The target is a Rieske domain-containing protein from Alphaproteobacteria.

Target sequence: MAIPEREEILVGDAAELVEGKFKIIKQGTLNIGVTRLRDGTIRAVRNRCPHKGAAICKGIIGGTWPPSAPGDLAYDREGEILVCPWHGFEYDLKTGDELYRKVPTRLRFYEVIERERKIYLLVARGAADTQDSDASAA

Starting nanobody, numbered sequentially along the chain: QVQLQESGGGLVQAGGSLRLSCVASGRSISRDTIVWFRQAPGKERKFVAAIEGEKTDYAESVKGRFTISRDNAKNTVHLQMNSLKPEDTAVYYCHSQDFENQRIYWGKGTQVTVSS

A model of the two together, with the target as the first chain:
């Protein structure tokens, strides 16, 4: 008999997920933002900027201006780029990679399941009530 | 229509100083997070400094030499750049995060050239 290595956490109705906004799930030590991209993809992102730990899911989901000469800025990729609300680092919500870096930092994604019009997060068993359960009281 | 305009760039000798300004029109940026980025030819766009309210932060390469400040009465953010080095040569861009309207604004950049 196989014991599941992961558990599901209910996010909510799929209809509650709108483009350009995160639904924040805080449970135990988990702090995760869940959003829907323009192509319908659902993304669940750890709500912590890889650089200095800002609550990145408070950031703006928009597009980007690729590096170019002054006056040649071409806005692109609207709805695909998460911008860190503190230092403005840009992250690709499809891949998790920081844009325009030789050695990029990366967003932490969580797997999502849509079932019967509801959205669930897949997390490691016990992540919502770990031995750090004392931290969940804070 | 919201616009950011950078100014204050130019040619300066190593060790010199420049003061950049980012002036906003079309809306108040007093509640925005304002970031300066820079980009040298053929290089990645890199973080320089950020200000949110009165809280500031800097890239390690400029800490102690550059100071970001905000003048909300003039709807302006400044970057005071002291002890300039040739490696500070870049186009400097002002970046504003409008959380109320969920929009990012960029200035068109101002060139800073530091001669050795």
């Amino acid at each position: 008999m196989a014991i599941p290595e992961r558990e599901e956490i209910l996010v909510g109705d799929a209809a509650e997920l709108v483009e350009g906004k995160f639904k924040i799930i805080k449970q135990g030590t988990l702090n995760i933002g869940v959003t829907r991209l323009r192509d319908g993809t659902i993304r669940a992102v750890r709500n912590r900027c890889p650089h200095k730990g800002a609550a990145i899911c408070k950031g703006i989901i928009g597009g980007t201006w690729p590096p170019s000469a002054p006056g040649d800025l071409a806005y692109d990729r609207e709805g695909e780029i998460l911008v860190c609300p503190w230092h403005g680092f840009e992250y690709d919500l499809k891949t998790g990679d920081e844009l325009y870096r030789k050695v990029p930092t990366r967003l932490r994604f969580y797997e999502v399941i849509e079932r019967e019009r509801k959205i669930y997060l897949l997390v490691a068993r016990g992540a919502a009530d770990t031995q750090d359960s004392d931290a969940s009281a804070a | 229509q919201v616009q950011l305009q950078e100014s204050g760039g130019g040619l300066v000798q190593a060790g010199g100083s420049l003061r950049l300004s980012c002036v906003a029109s079309g809306r108040s940026i007093s509640r925005d997070t304002i970031v300066w980025f820079r980009q040298a030819p053929g290089k990645e766009r890199k973080f320089v400094a950020a200000i949110e309210g009165e809280k500031t932060d800097y890239a390690e390469s400029v800490k102690g030499r550059f100071t970001i400040s905000r003048d909300n009465a003039k709807n302006t953010v400044h970057l005071q750049m002291n002890s300039l080095k040739p490696e500070d040569t870049a186009v400097y861009y002002c970046h504003s995060q409008d959380f109320e309207n969920q929009r990012i604004y960029w200035g068109k950049g101002t060139q800073v050239t530091v001669s050795s």

All structures and outcomes here are computational predictions, assessed at the binding interface, not measurements.

## Mutant 1: CDR1 and CDR3

Introduced into the starting nanobody, T33Y+Q102S is a major predicted setback for binding. Binder T33 hydrogen-bonds to the backbone of target P85 and rests against target W86, while binder Q102 only grazes the surface. The mutant cannot be placed reliably. Tyrosine may be too bulky for position 33, though neither mutation is tested alone.

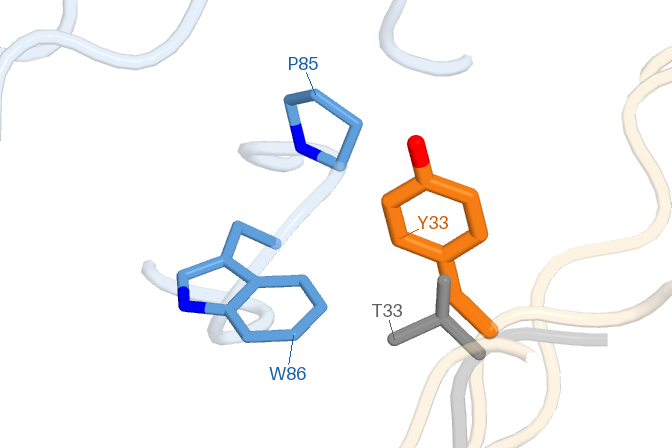
T33Y beside target P85 and W86, with the old side chain gray, the new one orange and target residues blue. These views use one predicted model apiece and draw its polar contacts as dashes; the text counts only contacts that most of the models share.

## Mutant 2: CDR1 and CDR2

Following T33N+E52W, predicted affinity increases over the starting design. Binder N33 keeps the hydrogen bond to target P85 but leaves target W86, as do binder A50 and K55. Binder R45 also loses its bond to the backbone of target P66. At position 52, tryptophan replaces glutamate against target W86, and this aromatic pairing plausibly outweighs the losses. The mutant becomes the current lead.

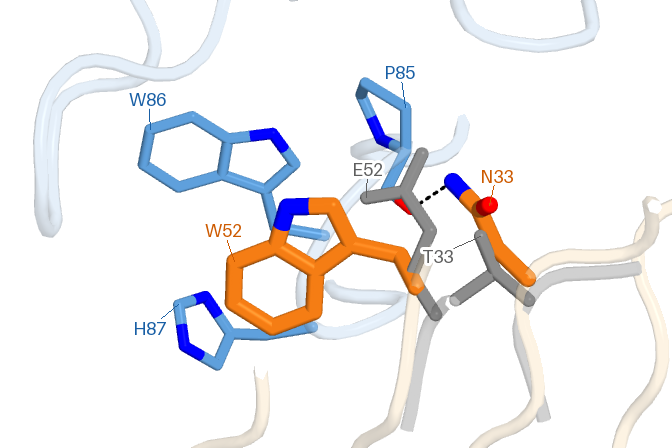
T33N+E52W with target P85, W86 and H87.

## Mutant 3: CDR1 and CDR3

With N33L+F99W installed, the nanobody is expected to be a far inferior binder. Leucine cannot supply the side-chain hydrogen bond to target P85, and tryptophan adds bulk where binder F99 meets target I60 and P85. Either could be responsible, but no dependable binding geometry emerges.

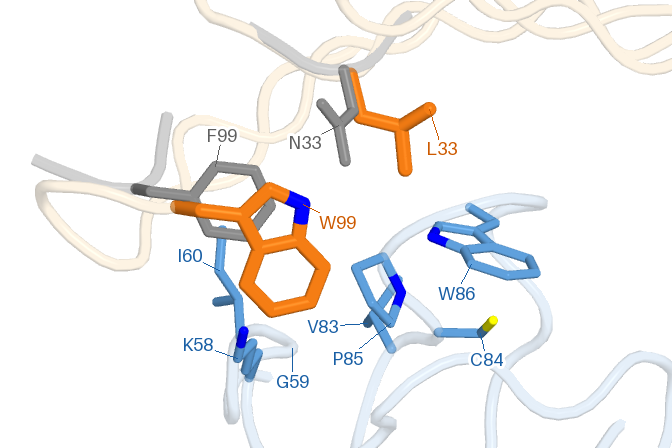
N33L+F99W laid onto the current lead's pose, near target I60, P85 and W86.

## Mutant 4: CDR3

Introduced into the current lead, Q97L+F99L+R103K is roughly neutral for predicted binding. Binder L97 trades a hydrogen bond to the backbone of target C84 for nonpolar contact with target I60 and V83. Binder L99 reaches target G59, whose backbone now bonds to binder Q102, while position 103 stays peripheral. Gains and losses may cancel, and the mutations are not kept.

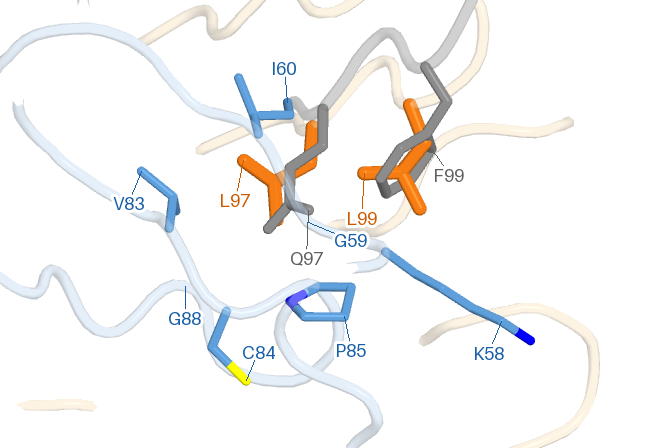
Q97L+F99L among target G59, I60, V83, C84 and P85.

## Mutant 5: CDR2 and CDR3

Following W52L+Q97L+R103K, modelled affinity falls sharply below the current lead's. Binder L52 still touches target W86, and binder L97 meets target I60 and P85 without the former hydrogen bond. Q97L and R103K are tolerated in mutant 4, so suspicion falls on the lost tryptophan surface, although L97 also has a different neighbour here, F99.

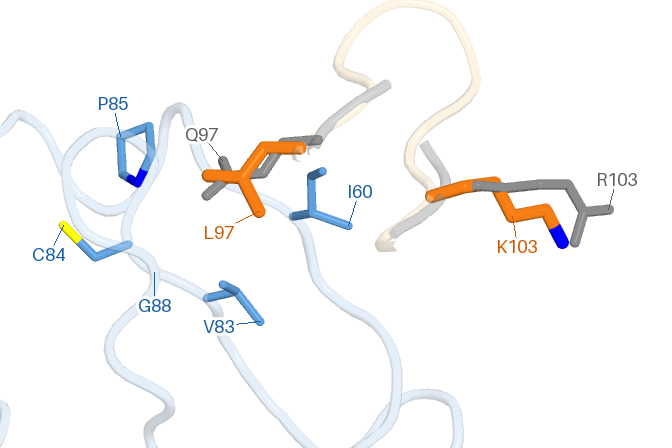
Q97L+R103K with target I60, V83, C84 and P85.

## Mutant 6: CDR2

With W52F+D57Q installed, the nanobody is predicted to bind far less well, and its placement is uncertain. In the current lead, binder D57 forms a salt bridge with target K52 and a hydrogen bond with target H87. Glutamine removes the charge, while phenylalanine offers target W86 a smaller ring. Both may contribute.

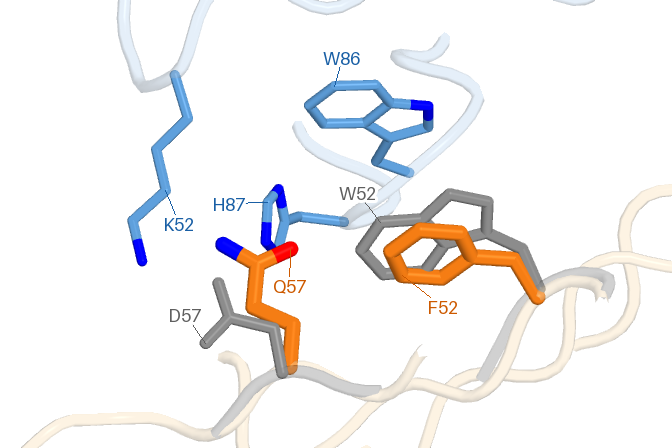
W52F+D57Q superimposed on the current lead's pose, beside target K52, W86 and H87.

## Mutant 7: CDR3

Introduced into the current lead, R103K+I104L is a predicted improvement for binding. Binder K103 only brushes target I60, as arginine does. Binder L104 keeps contact with target I60 and V83 but loses W65 in this model. Leucine's shape may suit this nonpolar patch, though the contacts do not explain the gain. Both mutations carry forward.

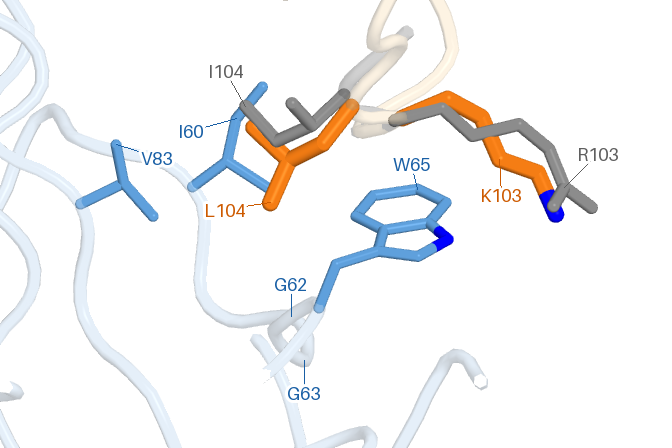
R103K+I104L near target I60, W65 and V83.

## Mutant 8: CDR2 and CDR3

Following T56R+Q97L+F99L, computed affinity increases, making this the current lead. Binder L97 gives up the bond to target C84 and covers target I60, V83 and P85, while binder L99 adds target G59. Binder Q102 bonds to that glycine's backbone and settles against target I60. Position 56 has no persistent target contact before or after.

The same leucines bring no net gain in mutant 4. They may fit better alongside binder L104, or T56R may help indirectly.

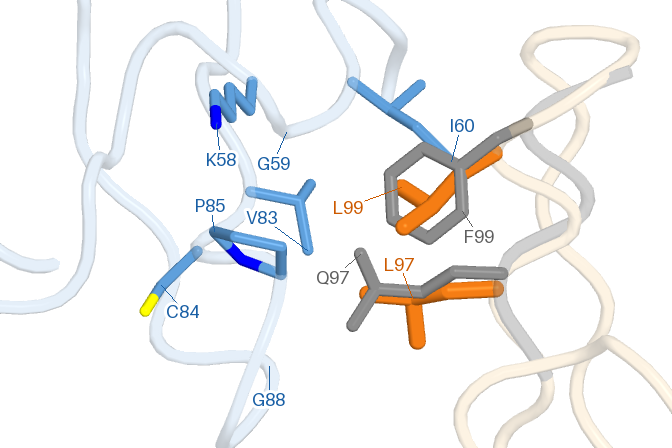
Q97L+F99L against target G59, I60, V83 and P85.

## Mutant 9: CDR3

With L99F+Q102I installed, the nanobody is modelled as a much poorer binder. Binder F99 touches the same residues as leucine, but binder I102 loses the hydrogen bond to target G59 and most contact with target I60. That loss is the likelier cause, though the larger ring may also matter.

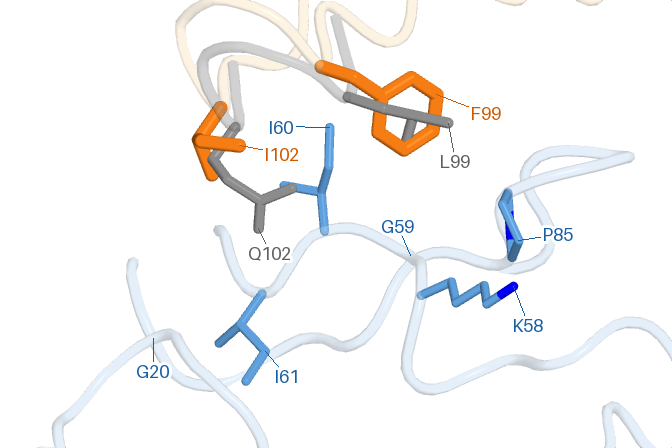
L99F+Q102I with target G59, I60 and P85.

## Mutant 10: CDR3

Introduced into the current lead, Q102R+L104V is a large setback for predicted binding. Binder R102 leaves target G59 and I60 and lies against target K21, where the positive charges probably repel. Binder V104 still reaches target I60, W65 and V83, as L104 does in the current lead, but may fill the space less well.

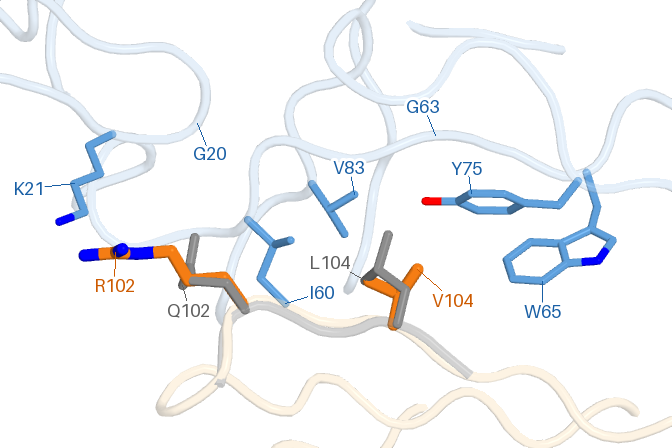
Q102R+L104V near target K21, I60, W65 and V83.

## Mutant 11: CDR3

Following L97F+D98T+L104F, expected affinity drops steeply, and no trustworthy arrangement of the complex results. The two binder leucines share target I60 and V83, so two phenylalanines may crowd the patch. Binder D98 hardly meets the target, but replacing it could alter the loop's shape.

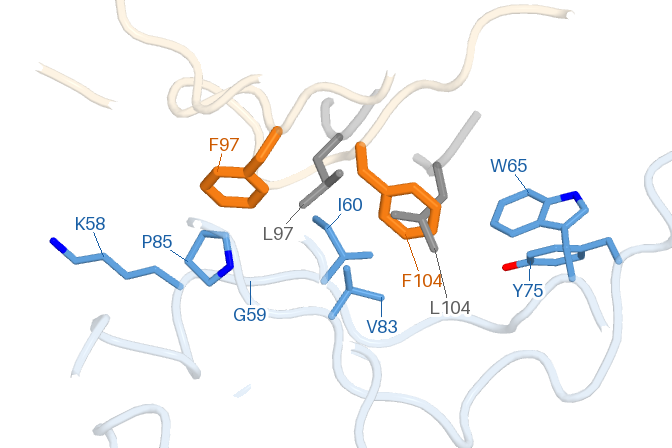
L97F+L104F around target I60, W65, V83 and P85.

## Mutant 12: CDR2 and CDR3

With W52A+L104V installed, the nanobody is predicted to be a far weaker binder. Binder A52 loses steady contact with target W86, which binder K55 now touches. Binder V104 keeps its partners, but binder L97 loses target I60. Smaller side chains appear to weaken both patches.

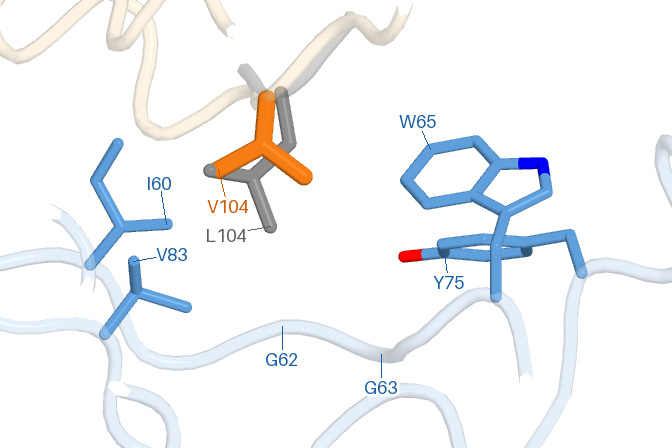
L104V beside target I60, W65 and V83.

## Mutant 13: CDR3

Introduced into the current lead, H95L+Y105I is a severe predicted setback. Both original residues only skim target W65, with H95 also near target V83, and neither replacement holds a contact. Elsewhere, binder R45, L97 and L104 lose target P67, V83 and W65, respectively. This suggests that H95, Y105 or both help position the contacting residues.

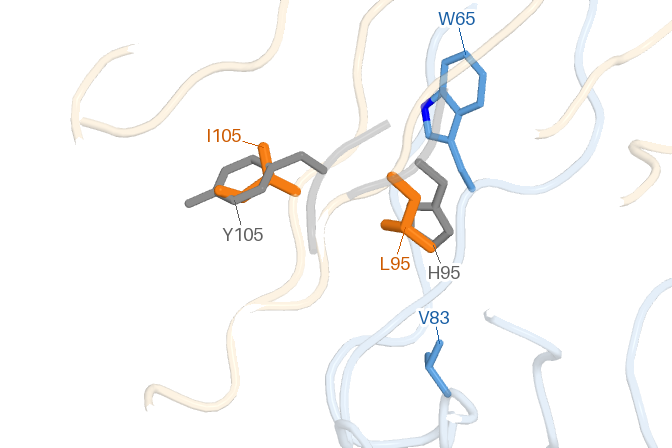
H95L+Y105I with target W65 and V83.

## Mutant 14: CDR3

Following L99Q+L104N, modelled affinity decreases greatly. Binder Q99 exchanges its contacts with target G59, I60 and P85 for a hydrogen bond to the backbone of target K58. Binder N104 retains only target I60. Polar amides seem poorly suited to this nonpolar surface, even with a new hydrogen bond.

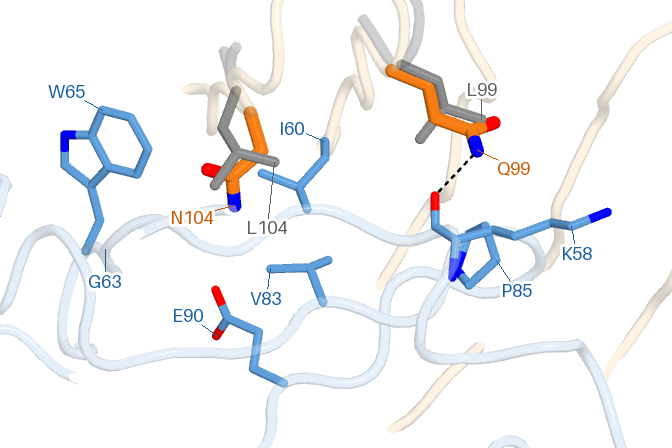
L99Q+L104N near target K58, I60, W65, V83 and P85.

## Mutant 15: CDR3

With L99A+K103S installed, the nanobody is expected to bind much more weakly. Binder A99 loses target G59 and P85 and only grazes K58 and I60, while position 103 remains marginal. Binder N33 gains nonpolar contact with target P85, and binder R45 loses target P67. The missing leucine surface is the likeliest explanation.

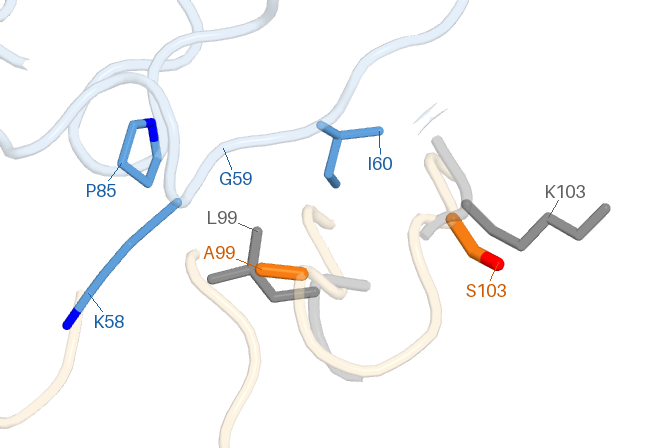
L99A+K103S with target K58, G59, I60 and P85.

## Mutant 16: CDR2 and CDR3

Introduced into the current lead, W52E+L104V is a major setback for computed binding. Binder E52 still touches target W86, joined by binder K55, but offers no aromatic face. Binder V104 loses target W65. Reversing E52W plausibly hurts, but every mutant containing L104V fares badly, so valine may share the blame.

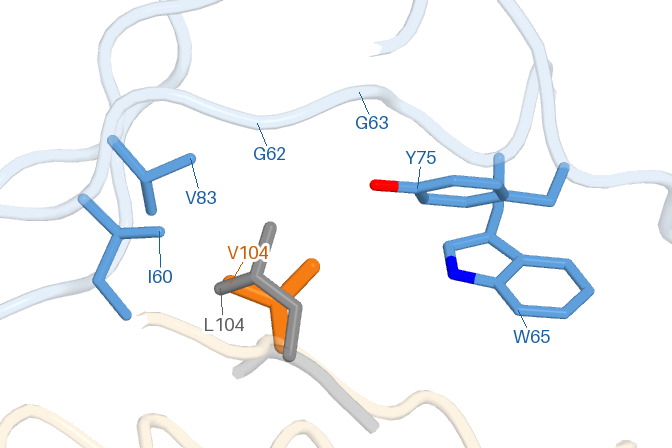
L104V with target I60, W65 and V83.

## The resulting design

Mutant 8 is the best overall and is predicted to bind far better than the start. It carries T33N+E52W+T56R+Q97L+F99L+R103K+I104L.

Final sequence: QVQLQESGGGLVQAGGSLRLSCVASGRSISRDNIVWFRQAPGKERKFVAAIWGEKRDYAESVKGRFTISRDNAKNTVHLQMNSLKPEDTAVYYCHSLDLENQKLYWGKGTQVTVSS

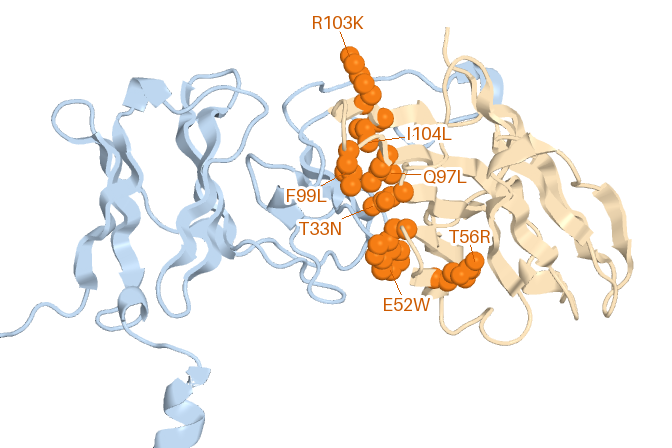
The final complex, with the target pale blue, the binder pale orange and side chains that differ from the start as orange spheres.

## What this target wants

Around target P85, W86 and H87, the predictions favor a small hydrogen-bonding residue at binder position 33, tryptophan at 52, and aspartate at 57 to pair with target K52 and H87. Over target I60, W65, V83 and P85, they favor leucines at binder positions 97, 99 and 104, with Q102 bonding to the backbone of target G59. Binder H95 and Y105 appear to support this arrangement, while the contributions of R56 and K103 remain unresolved.

The framework also carries part of the modelled interface, though no mutant tests it. Binder E44 and R45 form salt bridges with target R101 and E90, and binder F37, F47, Y93 and W106 supply aromatic surface.

Because every mutation comes with others, individual assignments are inferences. With that caveat, the predictions favor avoiding bulky nonpolar or aromatic residues at binder position 33, smaller residues at 52, loss of charge at 57, and nonpolar or positive residues at 102. They also favor keeping the CDR3 leucines over larger, shorter or polar replacements.